# Nanobody substitutions against an Asgard PAS domain-containing protein

The target is a PAS domain-containing protein from the Asgard group.

Target sequence: MTSKPTLDDLPDQVFVALGRRGMEGIPLKECTYACDGKELTLIEMNREPEKITGRDIENVVENWAVECNKCKKPFIIRCQIRYANGKRMDTMVNLLDDEGNDLGWLGSY

Starting nanobody, numbered sequentially along the chain: QLQLVESGGGLVQAGGSMRLSCAASRNFNPPIMGWHRQAPGKQRELVAKILYTYPEYADSVKGRFTISRDNTKNTVYLQMNSLKVEDTAVYYCAAFSTFYQAWYWGQGTQVTVSS

The predicted pose of the binder on its target:
Amino acid sequence: MTSKPTLDDLPDQVFVALGRRGMEGIPLKECTYACDGKELTLIEMNREPEKITGRDIENVVENWAVECNKCKKPFIIRCQIRYANGKRMDTMVNLLDDEGNDLGWLGSY
Amino acid sequence: QLQLVESGGGLVQAGGSMRLSCAASRNFNPPIMGWHRQAPGKQRELVAKILYTYPEYADSVKGRFTISRDNTKNTVYLQMNSLKVEDTAVYYCAAFSTFYQAWYWGQGTQVTVSS
């Protein structure tokens, strides 16, 4: 089976801790920085081959390049996936524009 | 350790064509690559950028220049057609790594368009 990435491979929300173990869900698959668009189109996802390798820790970055269906602005959902001894720990998500400017941390999953 | 190396520049007559290439010294597969240029006495300006295969162009080159990319070789190309004297500049390759969150630049290649 040849698996081509789709936006369905990403969760619908990322989470931000609200102290006292509370969590706030932030929509991931929406145009959260530029307009109120609710749909994105995937341009492409790939992984940079770089890794930070230590004895116990590996970090991998997935770049989900998308375009908002409403405003047509492209941006990158940058997912930094952390592994400990081969076990996935979490994924931290920030947004970048198409010039590499950091648009902010969004949450984790 | 990571370097971008441009090639393909030189002298060309107005109306002519030229293809620039830029290769990374190692596979790092950045999501954003592009070409900038700097003419004598002017500031460096964007010519074209590409988010994977999604291109964007400066107004002054639309319809004449085409950016393209071969991810298997970590190489970006700029096909320049219908060249004008005002296209004369040093052309710089650029790439943004989201892993390092940093821009990488080539040393530049001279393009000279004679009338």
């Amino acid at each position: 089976m040849t698996s081509k990435p789709t936006l369905d491979d990403l969760p619908d929300q990322v989470f931000v801790a609200l102290g006292r173990r509370g969590m706030e869900g932030i929509p991931l698959k929406e145009c959260t920085y530029a307009c109120d668009g609710k749909e994105l189109t995937l341009i492409e996802m790939n992984r940079e081959p770089e890794k930070i390798t230590g004895r116990d820790i590996e970090n991998v970055v997935e770049n989900w390049a998308v375009e908002c269906n409403k405003c047509k602005k492209p941006f990158i959902i940058r997912c930094q996936i952390r592994y400990a001894n081969g076990k996935r720990m979490d994924t931290m998500v920030n947004l970048l524009d198409d010039e590499g400017n950091d648009l902010g941390w969004l949450g984790s999953y | 350790q990571l370097q971008l190396v441009e090639s393909g520049g030189g002298l060309v007559q107005a109306g002519g064509s030229m293809r620039l290439s830029c290769a990374a010294s190692r596979n790092f597969n950045p999501p954003i690559m592009g070409w900038h240029r700097q003419a004598p006495g002017k500031q460096r300006e964007l010519v074209a950028k590409i988010l994977y295969t999604y291109p964007e162009y400066a107004d002054s080159v639309k319809g004449r220049f085409t950016i393209s990319r071969d991810n298997t070789k970590n190489t970006v190309y700029l096909q320049m057609n219908s060249l004008k004297v005002e296209d004369t500049a040093v052309y710089y390759c650029a790439a943004f790594s989201t892993f390092y969150q940093a821009w990488y630049w080539g040393q530049g290649t001279q393009v000279t368009v004679s009338s």

All structures and binding outcomes here are computed predictions, not laboratory measurements.

## 1. I32Y

Binder I32, in CDR1, rests against target I76, D98 and E99. What does tyrosine do here?

Result: Predicted affinity falls sharply, and no reliable pose emerges. The ring is probably too bulky for this space. The starting design remains the running best.

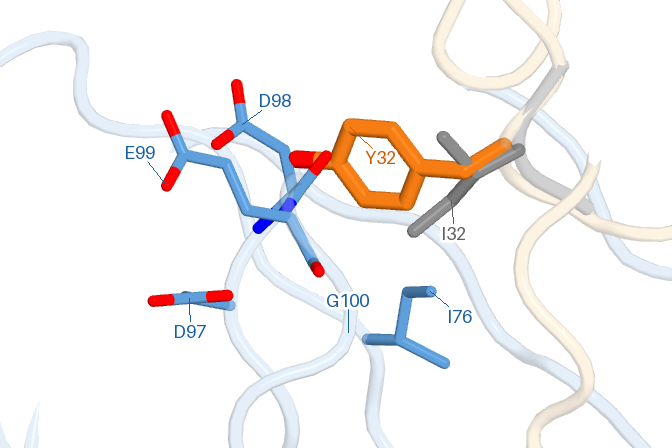
I32Y overlaid on the earlier pose near target I76, D98 and E99, with the old side chain gray, the new one orange and target residues blue. Here and below, any dashes link polar atoms that lie close in one sampled model; the text counts only contacts that most of the models share.

## 2. F28E + I32Q + T98Y + Y100R

In CDR1, F28 grazes target E48 and P49, and I32 meets I76, D98 and E99. In CDR3, T98 hydrogen-bonds to target E48, N63 and R78, and Y100 to E50. How does replacing all four fare?

Result: The variant ranks far worse and cannot be placed with confidence. No single substitution can be blamed.

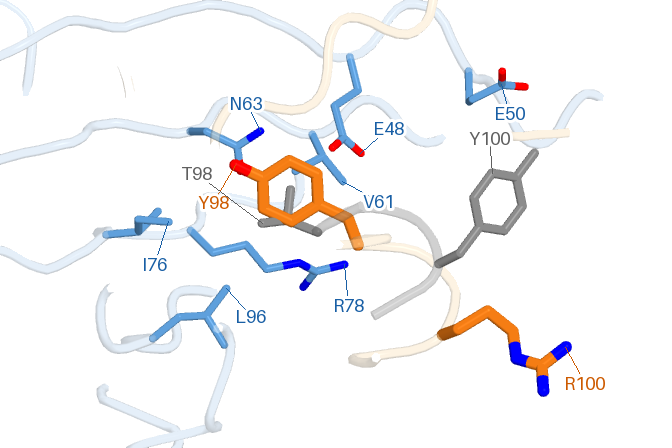
T98Y and Y100R overlaid on the earlier pose near target E48, E50, N63 and R78.

## 3. T98N

Besides its hydrogen bonds, binder T98 packs against target N63, R78 and L96. What follows from asparagine, another polar residue?

Result: The calculation strongly disfavors it, leaving the binding geometry uncertain. The longer amide may not fit where threonine's hydroxyl sits.

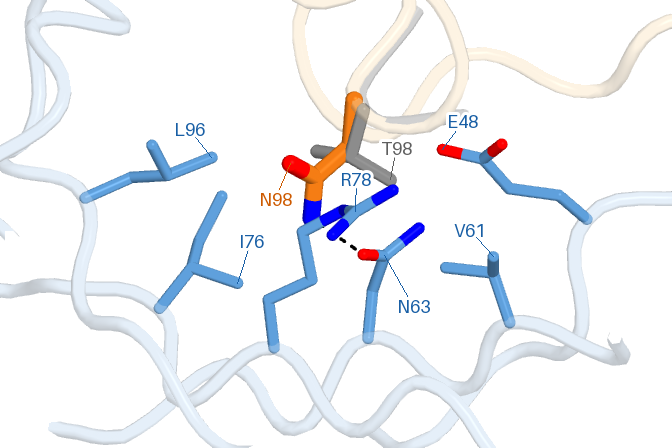
T98N among target E48, N63, R78 and L96.

## 4. F28K + T53Y + E56R + W103R

Binder F28 brushes target E48 and P49. In CDR2, T53 grazes target E44 and E56 lies near the like-charged D98, while W103 in CDR3 packs against target E99 and hydrogen-bonds to its backbone. How does a more positive binder suit this acidic surface?

Result: Predicted affinity drops steeply, with no dependable pose. Complementary charge alone seems insufficient, though the individual effects cannot be separated.

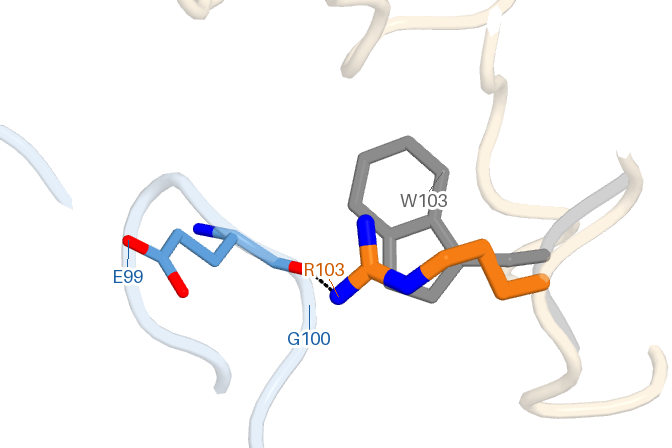
W103R beside target E99 and G100.

## 5. K49Y

Binder K49, in CDR2, forms salt bridges with target D98 and E99. What happens when tyrosine takes its place?

Result: This ranks far below the running best, and its placement is unresolved. A neutral ring cannot keep the salt bridges, which likely anchor the binder to this acidic loop.

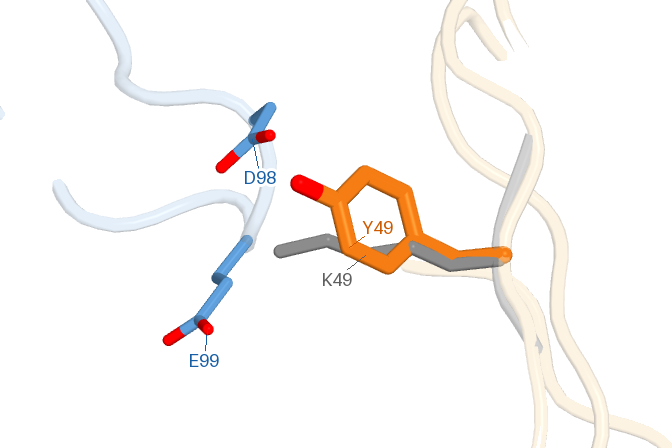
K49Y overlaid on the earlier pose beside target D98 and E99.

## 6. F99R

Binder F99, in CDR3, lies against target E48, E50, K51, I52 and V61, and its backbone hydrogen-bonds to E48. How does arginine compare?

Result: It is heavily disfavored, and no convincing complex is predicted. Despite the nearby glutamates, this patch appears to prefer an aromatic ring to a flexible, charged chain.

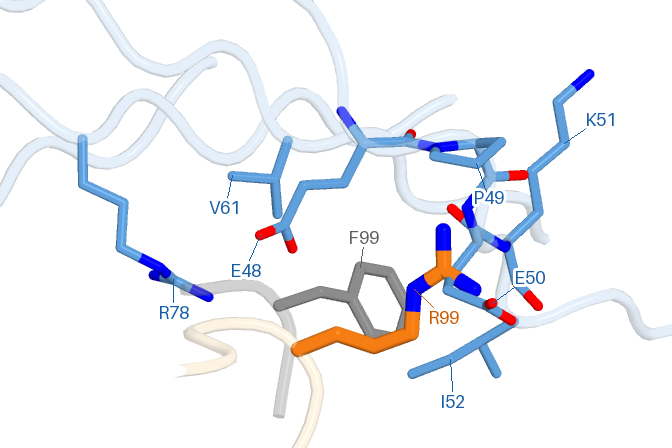
F99R overlaid on the earlier pose near target E48, E50, I52 and V61.

## 7. Y52F

Binder Y52, in CDR2, packs against target strand residues E44, N46 and A65. What does removing its hydroxyl do?

Result: Predicted affinity rises, and Y52F joins the running best. F52 keeps the same packing. Elsewhere, binder N29 gains a backbone hydrogen bond to target N46, binder K49 packs against E99, and binder K73 forms a salt bridge with E44. The ring seems to be the useful part, and shedding the hydroxyl may make it easier to bury.

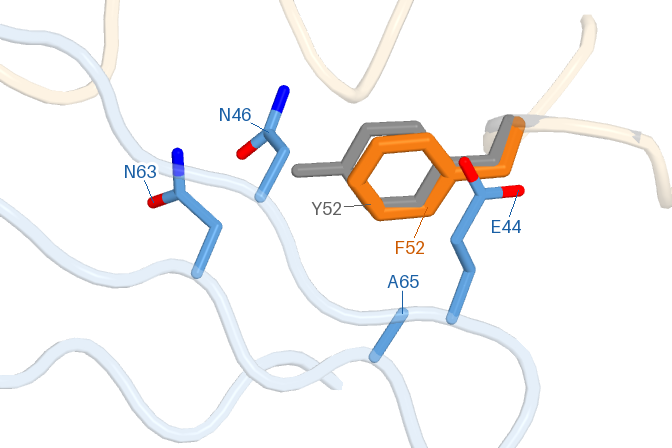
Y52F beside target E44, N46 and A65.

## 8. F52R

Binder F52 now covers target E44, N46 and A65. What is the effect of a positive side chain next to that glutamate?

Result: The variant ranks much worse and lacks a trustworthy pose. Any attraction to E44 apparently fails to repay the loss of ring packing.

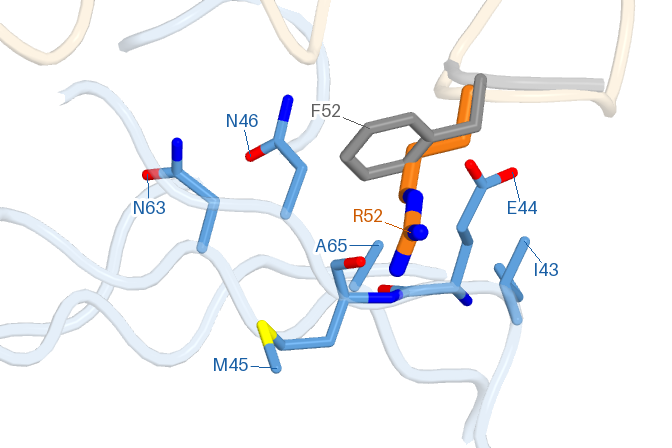
F52R overlaid on the earlier pose near target E44, N46 and A65.

## 9. T98I

The side chain of binder T98 hydrogen-bonds to target E48 and N63 and touches L96. How does isoleucine, also branched but nonpolar, perform?

Result: Predicted affinity falls a long way, and the pose becomes uncertain. Isoleucine removes the hydroxyl and adds bulk, either of which could hurt at this largely polar spot.

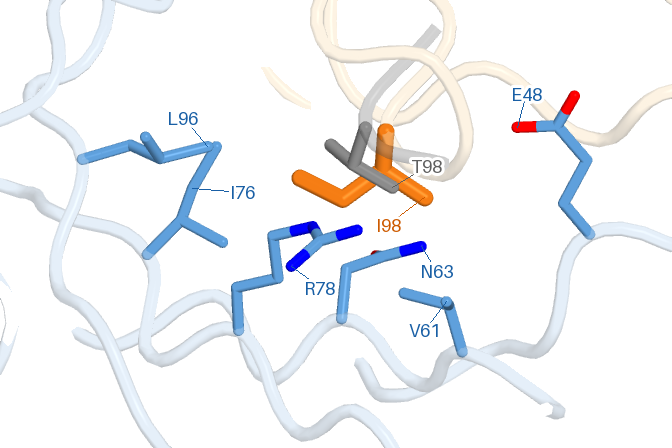
T98I among target E48, N63, R78 and L96.

## 10. T98S

Binder T98 bonds to target E48 and N63 through its hydroxyl, and to E48 and R78 through its backbone. What changes with serine, which lacks the methyl group?

Result: The calculation favors it, so T98S is carried forward with Y52F. S98 keeps the backbone bonds and the bond to N63, while its hydroxyl switches from E48 to R78 and its packing on N63 and L96 disappears. Binder F96 now meets target L96, and binder N29 bonds to the backbone of R47, although the salt bridge from binder K73 is lost. A smaller hydroxyl-bearing residue may let CDR3 settle more comfortably.

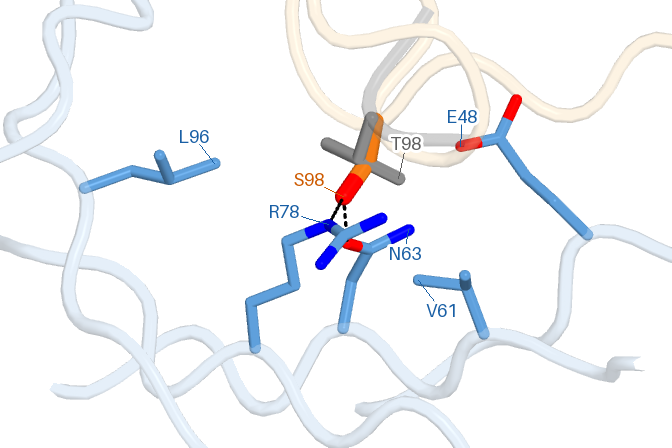
T98S among target E48, N63, R78 and L96.

## 11. F28Y + I32N + S98R + W103K

Binder F28 skims target E48, and S98 bonds to E48, N63 and R78. Binder I32 and W103 both contact the target loop around E99. Where does this combination rank?

Result: Far below the running best, with no credible binding arrangement. Crowding at position 98 and lost packing on the loop are plausible causes, but neither is isolated.

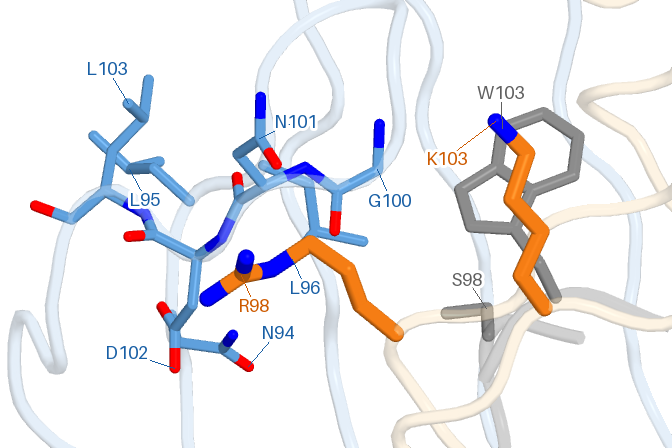
S98R and W103K overlaid on the earlier pose near target N94, L96, G100 and D102.

## 12. L51M + F52R + Y54W + S98Y

In CDR2, L51 touches target A65, P74 and I76, F52 covers E44, N46 and A65, and Y54 contacts I43, E67, K72 and P74. Binder S98 bonds to target E48, N63 and R78. What comes of changing them together?

Result: Predicted affinity falls greatly, and the complex is poorly defined. F52R is strongly disfavored alone and could suffice to explain this, so little can be said about the others.

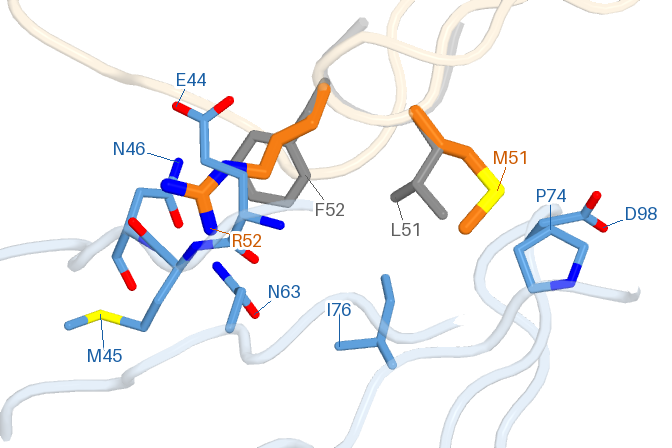
F52R and L51M overlaid on the earlier pose near target E44, N46, P74 and I76.

## 13. I32V

Binder I32 spans target I76, D98 and E99. How does valine, one carbon smaller, compare?

Result: It ranks worse. V32 retains only the contact with D98, and binder Q101 loses its hydrogen bond to target N94, although binder Y54 and F99 gain some packing. With tyrosine also disfavored, isoleucine looks about the size this space needs.

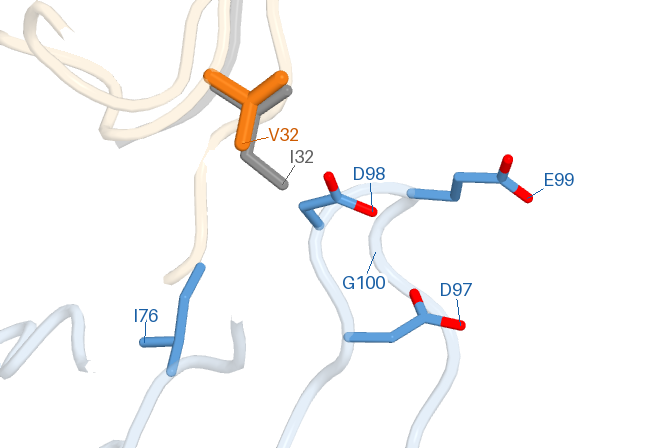
I32V beside target I76, D98 and E99.

## 14. Q101R

Binder Q101, in CDR3, leans on target R78 and hydrogen-bonds to N94. What difference does arginine make?

Result: Predicted affinity is essentially unchanged, and the running best stands. R101 keeps those contacts and adds a salt bridge to target D102, but brings positive charge close to R78. Binder L51 also loses contact with target P74. The gains and costs may cancel.

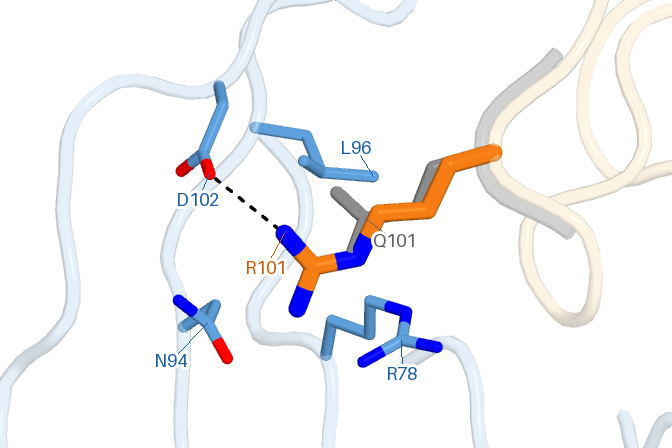
Q101R near target R78, N94 and D102.

## 15. L51R

Binder L51 sits on target A65, P74 and I76. What happens with a longer, charged side chain?

Result: The calculation strongly disfavors the variant and settles on no clear pose. These target residues are nonpolar, so burying a charge against them is probably costly.

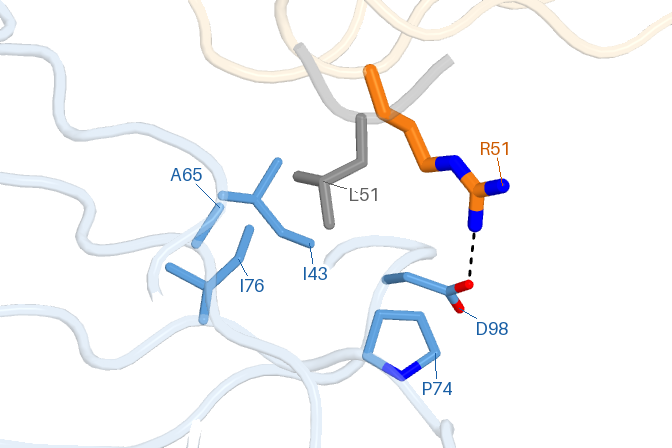
L51R near target A65, P74 and I76.

## 16. S97V

Binder S97, in CDR3, hydrogen-bonds to target E48. What is the effect of valine, which has no hydroxyl?

Result: The ranking is about level, and the substitution is not kept. V97 only brushes E48 and E50. Binder R26 gains a salt bridge to target E50, binder F99 shifts from E48 and N59 toward K51 and I52, and binder N29 loses its bond to R47. Serine's hydrogen bond seems dispensable, or is offset by these adjustments.

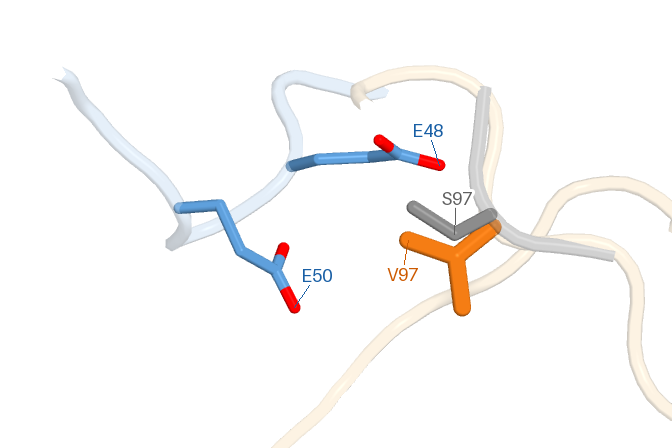
S97V beside target E48 and E50.

## 17. Y54R + S97V + F99Y + Q101R

Binder Y54 packs against target I43 and P74 and hydrogen-bonds to E67 and the K72 backbone. In CDR3, S97 bonds to target E48, F99 lies on E48, E50, N59 and V61, and Q101 contacts R78 and N94. How do these substitutions fare together?

Result: Predicted affinity rises, and all four enter the running best. R54 turns the hydrogen bond with E67 into a salt bridge while keeping the other contacts. Y99 trades packing on E50 for P49, V97 grazes E48, and R101 again pairs with D102. Binder K49 adds packing on target D98, while binder N29 loses its bond to R47. Since S97V and Q101R are each neutral alone, the gain plausibly comes from Y54R, F99Y or the combination.

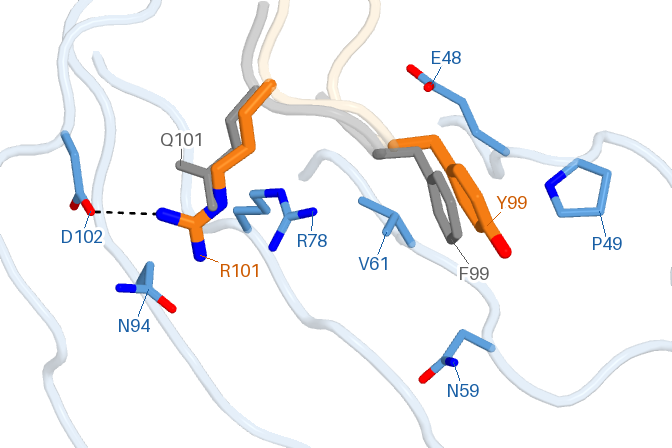
F99Y and Q101R among target E48, P49, V61, R78, N94 and D102.

## What this target wants from a binder

The best design overall carries Y52F + Y54R + S97V + T98S + F99Y + Q101R. It ranks far better than the start, and its interface is confidently predicted.

Final sequence: QLQLVESGGGLVQAGGSMRLSCAASRNFNPPIMGWHRQAPGKQRELVAKILFTRPEYADSVKGRFTISRDNTKNTVYLQMNSLKVEDTAVYYCAAFVSYYRAWYWGQGTQVTVSS

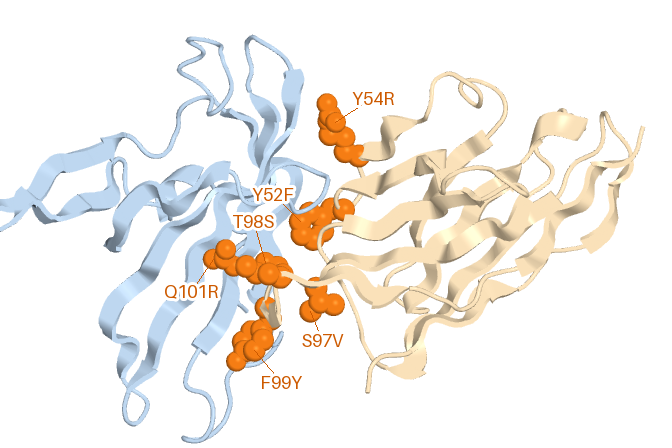
The whole final complex, with the target pale blue, the binder pale orange and side chains that differ from the start as orange spheres.

On the target's strands, the predictions favor closely fitted hydrophobic side chains: isoleucine at binder position 32 reaching I76, leucine at 51 on A65, P74 and I76, and phenylalanine at 52 over E44, N46 and A65. In CDR3 they favor a small hydroxyl-bearing residue at 98, preferably serine, bonding to target N63 and R78, followed by an aromatic ring at 99 against E48 and V61.

Positive charge is favored selectively. Binder K49 pairs with target D98 and E99, and R54 with E67, although R54 is never tested alone. Binder W103 also holds E99, but its separate contribution is unknown. Positions 97 and 101 tolerate valine and arginine, respectively.

The predictions argue against tyrosine or valine at 32, residues larger than threonine at 98, and giving up the salt bridges at 49. They also disfavor arginine at 51, 52 or 99: even on this acidic target, charge appears to be a poor replacement for well-fitted packing.